# Designing a minibinder against a cytochrome c domain

A phenylalanine on a target helix marks this site, flanked by a short strand and a loop bearing tyrosine and methionine. The target is a bacterial cytochrome c domain-containing protein, and the binder has 93 residues. Every structure and binding outcome here is computed, not measured.

Target sequence: MKTLLLSILLSTTIFANDYSEGYNVYKNKCSSCHAEKMSRDQVLKNMHTLKAPPMLEISNRLKQNVITLDDDDDIKRQLIIAFVKEYIDNPSLDYSMCSAVALEKFGVMPSQKGKLSDREKQAVSEWLYDSFEGIKFQ

Starting binder: QLRFVIAKRALSLEDFKAEAEKLKAKEASSSGSPDPALVRGRSSTFPKKNKEYVRQPFFVRDGDVGFRVEVDHPKGQPRVAAFIARFLRSLLQ

Folding the sequences together gives this model.
């Protein structure tokens, strides 16, 4: 009853507000290397100058590479958020979800260990999953 | 490239051990102590286009609910299984 109404309000606020905590972390800590959105053609055309894949591509790739056979979106979201938080601190070629082409072009992201608080990592990881829902990298 | 496939299952501890035996798993091979909440199964290899991949199964129990988690990764990445075991264990707290 009231719980459903509160959930709707929180969701609307997140999607309607570009100043969310996660978005601010992206802008302040990530955007120097990661564009927010680019089409696939824009990435290919500008690949020689890009430092990293756009966040839209990363979000789409994460969702493509974590499959729940029971359609459990909560488990999928929790796993992706936890994985992104771990990867920010400890990026590695061994457990990257990037394509072979992206890894060959961009390499492994430099570690951000010690540069983001746990709260900042949680917020940006949630933003990465939530803000591109229903938006395809194409 | 890592890929996770997750299926929810309701498993007892004995069911976890039985599934591990079917896969000829080495229990607790990725940790220094036995942990009934996580079992690493025996990996297999498979071809995909121009490359070989490893499929590494895990069984993860969270209370009365069990998960089969299969992780696919390129062959020749020896630290992946240990990393995934640590990562999955951290989610269970």

Each round makes replacements in the template, the best binder so far, and is judged against it. Both chains have a Phe83.

## The binder's first strand and second helix

Q: Binder Val5 touches target Leu69, and binder Phe83 rests against target Phe83, Glu86 and Tyr95. What happens to predicted affinity with V5L+F83R?

A: It falls sharply, and no reliable binding arrangement emerges. Arginine could pair with target Glu86, but may be a poor substitute for a ring among aromatic neighbours.

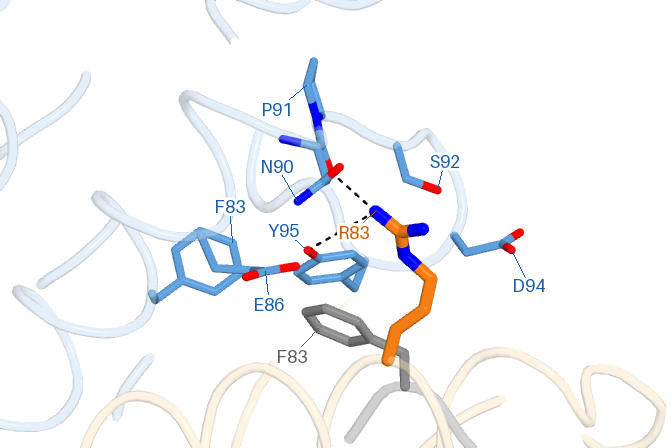
F83R near target Phe83, Glu86 and Tyr95, with the old side chain gray, the new one orange and target residues blue. Dashes in these pictures mark polar contacts in a single prediction; a bond that most other predictions lack is treated as absent in the text.

Q: At the same two positions, does V5L+F83M hurt or help predicted binding?

A: It hurts badly, again leaving the binder's placement uncertain. Methionine may be too flexible to replace the ring, but both rounds share V5L, which could equally be responsible.

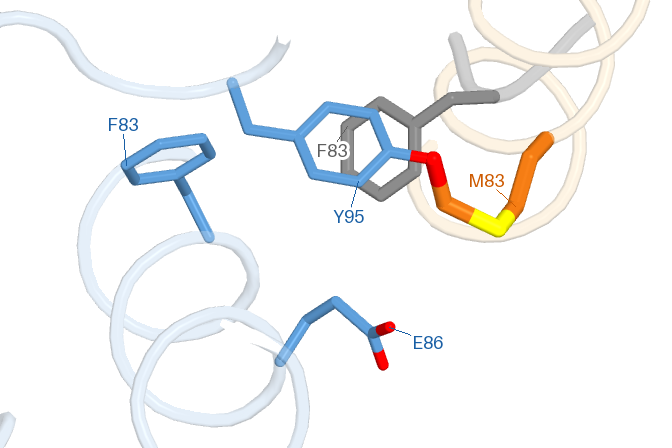
F83M beside target Phe83, Glu86 and Tyr95.

Q: Binder Phe4 makes backbone hydrogen bonds with target Asn65 and Ile67 and touches Val66, Leu79 and Met97. Binder Ala7 meets target Leu69. Would F4Y+A7G be expected to raise or lower binding?

A: Lower it, most likely. Tyr4 keeps the backbone bonds and target Met97, Gly7 only grazes target Leu69, and binder Leu2 loses its hold. A hydroxyl may suit these nonpolar surroundings poorly, and glycine may loosen the strand.

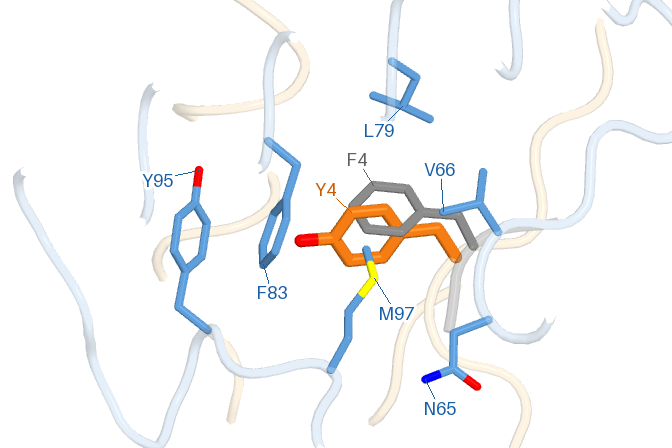
F4Y among target Asn65, Val66, Leu79 and Met97.

Q: Suppose only predicted improvements are worth making. Does A7Y+V80Y qualify, given that binder Ala7 touches target Leu69 and binder Val80 touches target Asp94?

A: It doesn't; predicted binding drops steeply. Tyr7 still meets target Leu69 and Tyr80 reaches target Tyr95, while binder Ile6 leaves target Thr68. The added bulk may be awkward, but these contacts hardly explain so large a loss.

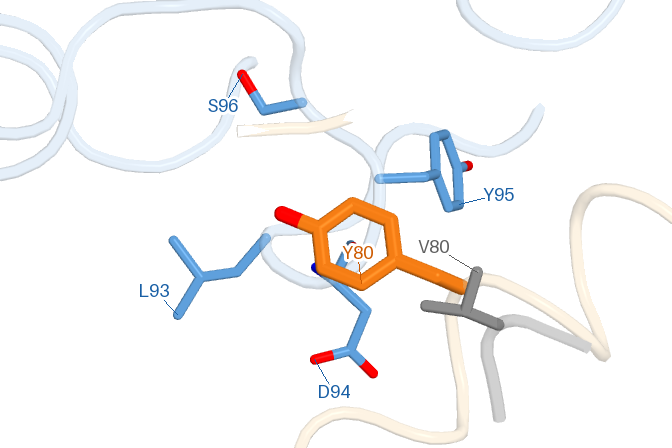
V80Y near target Asp94 and Tyr95.

## The binder's N-terminal loop

Q: Binder Leu2 lies against target Phe83 and Tyr95 and makes a backbone hydrogen bond with Ser96. Binder Arg79 brushes target Asp94. How does predicted affinity respond to L2I+R79L?

A: It falls a long way. Ile2 retains only target Tyr95, and Leu79 settles against target Asp94. Leucine's shape may fit position 2 better, though exchanging arginine for a hydrocarbon beside an acid could also cost.

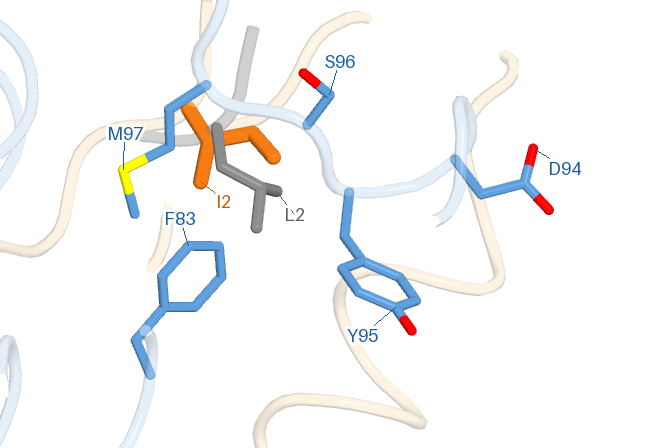
L2I near target Phe83, Tyr95 and Ser96.

Q: With binder Leu2 in that same niche and binder Val5 on target Leu69, does L2H+V5I hurt or help in the prediction?

A: It hurts. His2 only skims target Asn65 and Ser96, although Ile5 touches both Ile67 and Leu69 of the target. The salt bridge from binder Lys8 to target Asp72 also disappears. Like isoleucine, histidine seems unable to reproduce leucine's fit.

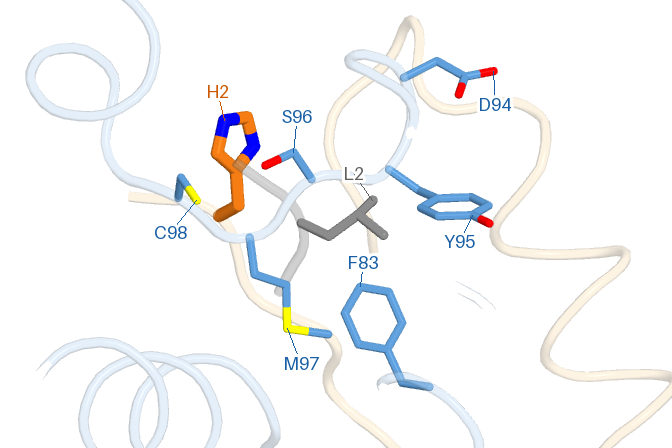
L2H near target Phe83, Tyr95 and Ser96.

## The target's acidic loop and helix face

Q: Binder Lys8 forms a backbone hydrogen bond to target Asp70 and a salt bridge with Asp72. Binder Phe83 sits by target Phe83, Glu86 and Tyr95. Should K8I+F83I raise or lower binding?

A: Lower it greatly, most likely, and the modelled complex is too uncertain to read. Losing either a complementary charge or an aromatic ring could account for this.

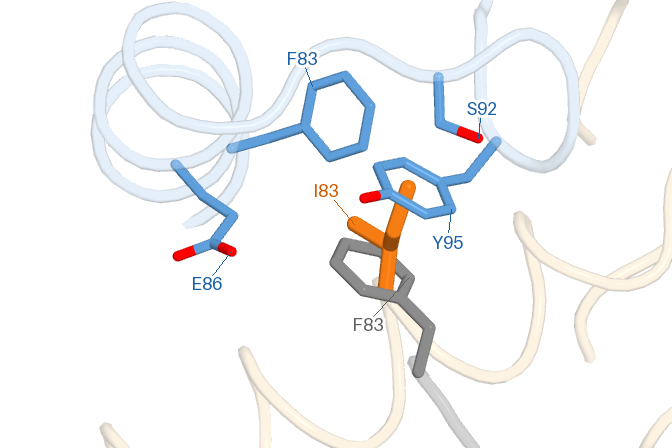
F83I, laid onto the template's pose, near target Phe83, Glu86 and Tyr95.

Q: Binder Phe87 covers target Leu79, Ala82 and Phe83, while binder Lys8 pairs with target Asp72. Does K8I+F87D earn a place as a predicted improvement?

A: It doesn't; predicted binding collapses, with no dependable docking arrangement. Aspartate would put a charge on a greasy patch, and isoleucine cannot form a salt bridge. Their separate costs are unknown.

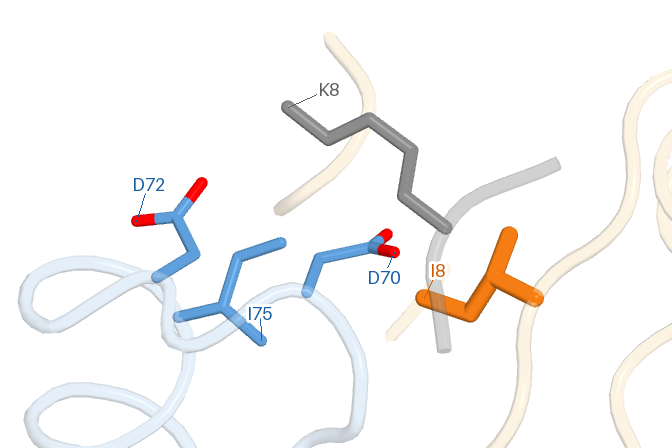
K8I near target Asp70, Asp72 and Ile75.

## Along the binder's first strand

Q: Binder Gln1 touches target Met97, and binder Ala10 has no lasting target contact. What does Q1S+A10E do to predicted affinity?

A: It rises greatly, and this design becomes the template. Ser1 still touches target Met97, and Glu10 makes no steady contact. Binder Leu2 gains a backbone hydrogen bond to target Asn65, and binder Arg79 bonds to target Ser92 and the Asn90 backbone, while a few packing contacts lapse. The binder may seat better overall, but neither replacement can be credited alone.

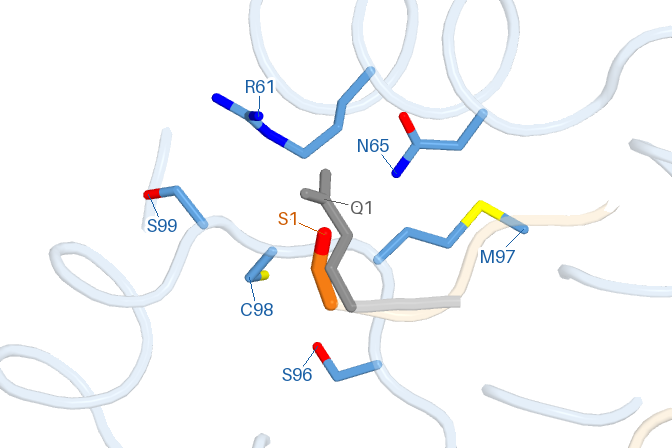
Q1S near target Asn65, Ser96 and Met97.

Q: In this template, binder Phe4 pairs with the target strand and touches Val66 and Met97. Binder Phe87 covers target Gln78, Leu79 and Ala82. Is F4Y+F87M predicted to hurt or help?

A: It hurts. The binder shifts, and Tyr4 loses the backbone bonds and touches only target Asn65. Met87 moves to target Ala82, Phe83 and Glu86. Either replacement could have disturbed the strand pairing.

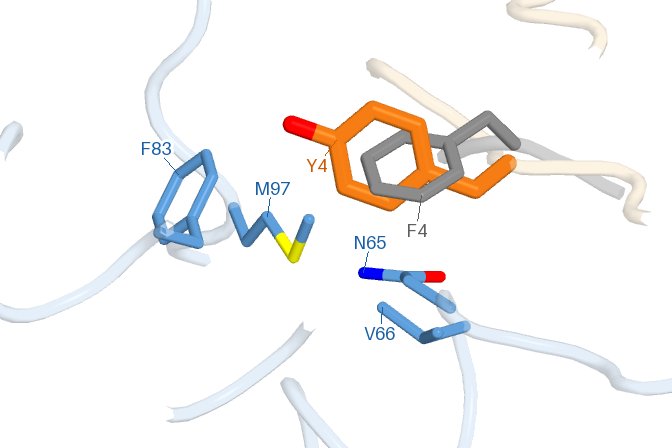
F4Y near target Asn65, Val66 and Met97.

Q: Binder Ala7 rests on target Leu69. Would A7E be expected to raise or lower binding?

A: Lower it, most likely. Glu7 still touches target Leu69, but binder Leu2 loses target Asn65 and Met97, and binder Arg79 loses its bond to target Asn90. Glycine and tyrosine here also appeared in losing pairs, so a small nonpolar side chain may fit best.

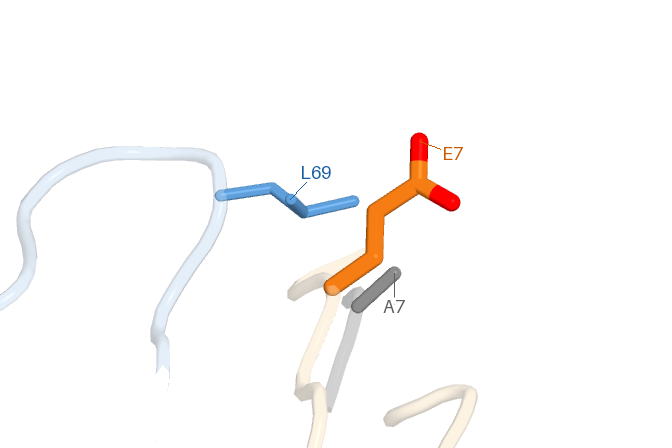
A7E beside target Leu69.

Q: Binder Phe4 bonds to the backbone of target Asn65 and Ile67 and touches Val66 and Met97. On a budget for predicted gains only, does F4I qualify?

A: It qualifies; predicted binding goes up, and F4I joins the template. Ile4 keeps the backbone bonds and target Met97 while giving up Val66. Binder Ile6 regains target Thr68, and binder Ile84 reaches target Leu79. Isoleucine branches next to the backbone and favors strands, which may steady the pairing.

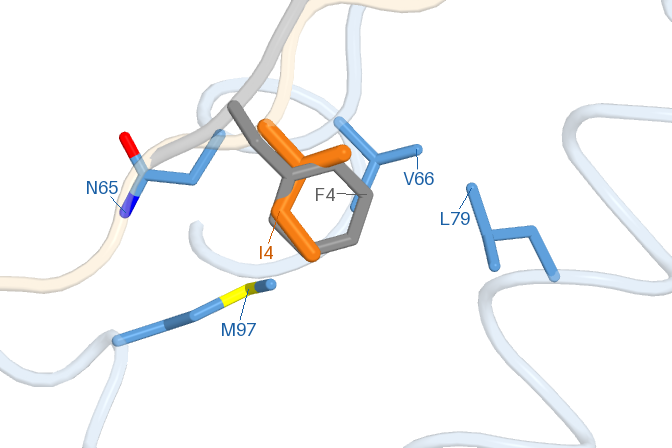
F4I among target Asn65, Val66, Leu79 and Met97.

## Where helix and strand meet the target

Q: Binder Ala85 and Ser90, on the second helix, make no steady target contact. What happens to predicted affinity with A85L+S90E?

A: It holds about steady, so the template stays. Neither Leu85 nor Glu90 engages the target, which probably explains the tolerance.

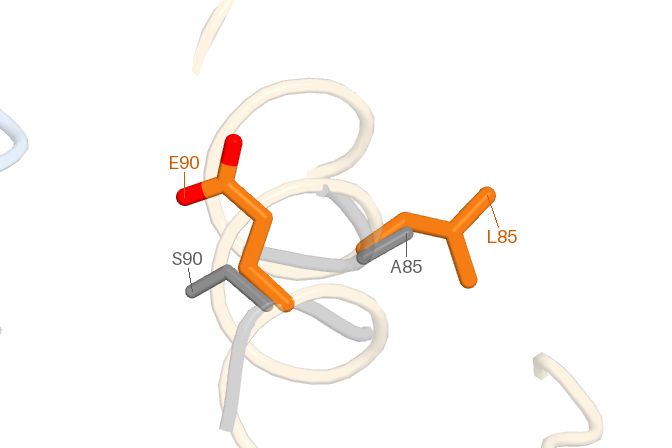
A85L+S90E, with no target residue close enough to be drawn.

Q: Binder Ile4 pairs with the target strand and touches Met97. Binder Phe87 covers target Gln78, Leu79 and Ala82. Does I4L+F87L hurt or help predicted binding?

A: It hurts badly. Leu4 keeps the backbone bonds but trades target Met97 for Val66 and Leu79. Leu87, like methionine earlier, shifts to target Ala82, Phe83 and Glu86. Position 4 may need isoleucine's branching, position 87 its ring, or both.

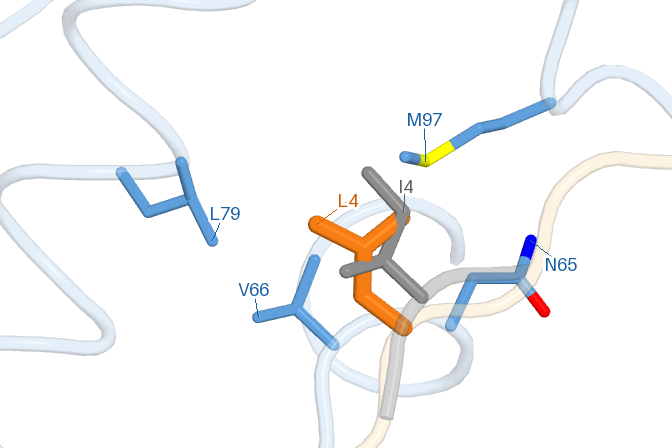
I4L among target Asn65, Val66, Leu79 and Met97.

Q: Binder Ala85 has no steady target contact, and binder Leu91 lightly touches target Ile75 and Gln78. Should A85L+L91V raise or lower binding?

A: Lower it, most likely. Leu85 stays clear of the target, Val91 grazes only target Gln78, and binder Lys8 loses its salt bridge with target Asp70. Since A85L was tolerated in another pair, suspicion falls on valine, which is shorter and less suited to helices.

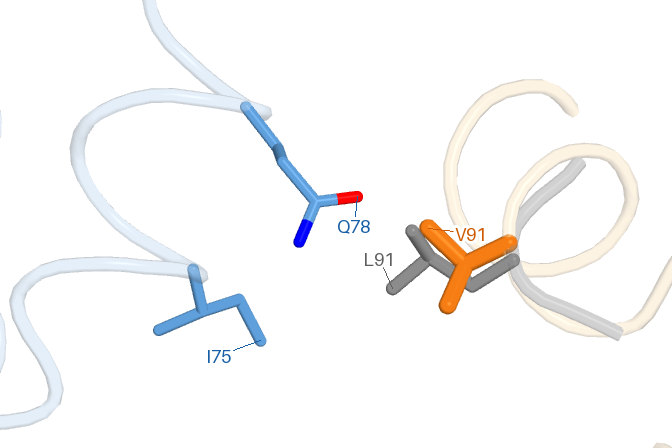
L91V near target Ile75 and Gln78.

Q: Binder Ile6 makes backbone hydrogen bonds with target Ile67 and Leu69 and touches Thr68 and Leu79. Does I6V make the cut as a predicted improvement?

A: It doesn't; predicted binding plunges. Val6 keeps all those partners, yet binder Leu2, Lys8 and Arg79 lose their links to target Ser96, Asp70 and Asn90, respectively. The missing methyl group may alter how the whole binder sits, though the local contacts don't show why.

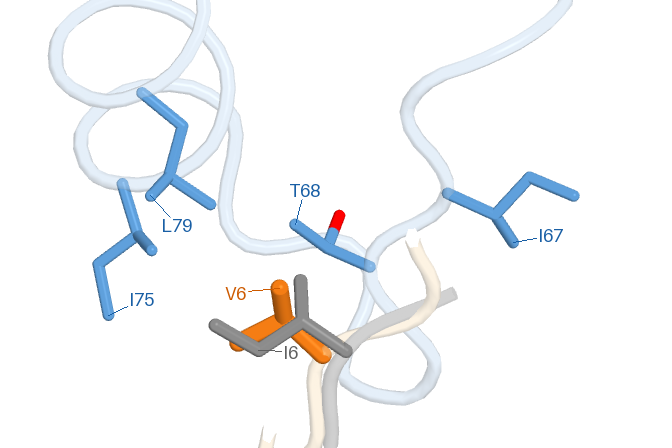
I6V among target Ile67, Thr68, Ile75 and Leu79.

## The whole interface

The best design carries Q1S+F4I+A10E. It is predicted to bind far better than the starting binder, with a confidently modelled interface.

Final binder: SLRIVIAKRELSLEDFKAEAEKLKAKEASSSGSPDPALVRGRSSTFPKKNKEYVRQPFFVRDGDVGFRVEVDHPKGQPRVAAFIARFLRSLLQ

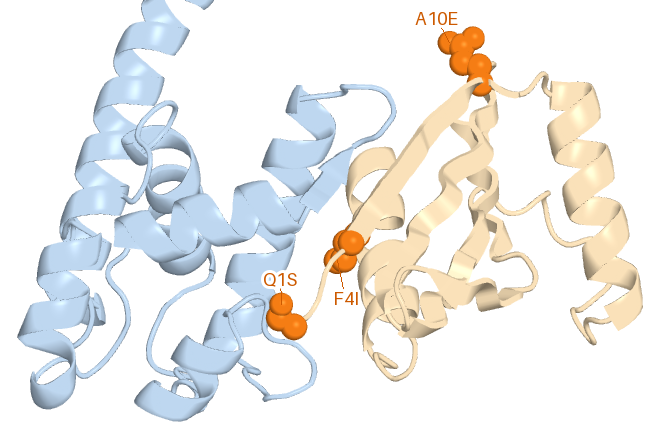
The final complex, with the target pale blue, the binder pale orange and side chains that differ from the start as orange spheres.

The predictions favor a binder strand that pairs with the target backbone at Asn65, Ile67 and Leu69. Single replacements give the firmest guidance on this strand: isoleucine over phenylalanine at position 4, isoleucine over valine at 6, and alanine over glutamate at 7. Ser1 and Glu10 are favored together.

Paired replacements support the rest less directly. Binder Leu2 fits against target Phe83, Tyr95 and Met97, and the positive charge of binder Lys8 complements target Asp70 and Asp72. On the binder's helix, Phe83 and Phe87 supply rings for the target's nonpolar face around Leu79 and Ala82. At the rim, binder Arg79 hydrogen bonds to target Asn90 and Ser92, and binder Arg86 pairs with target Glu86.

The predictions argue against removing those rings or the lysine, shortening Ile6 or Leu91, and putting tyrosine at position 4. Binder positions 85 and 90 appear to leave room for variation.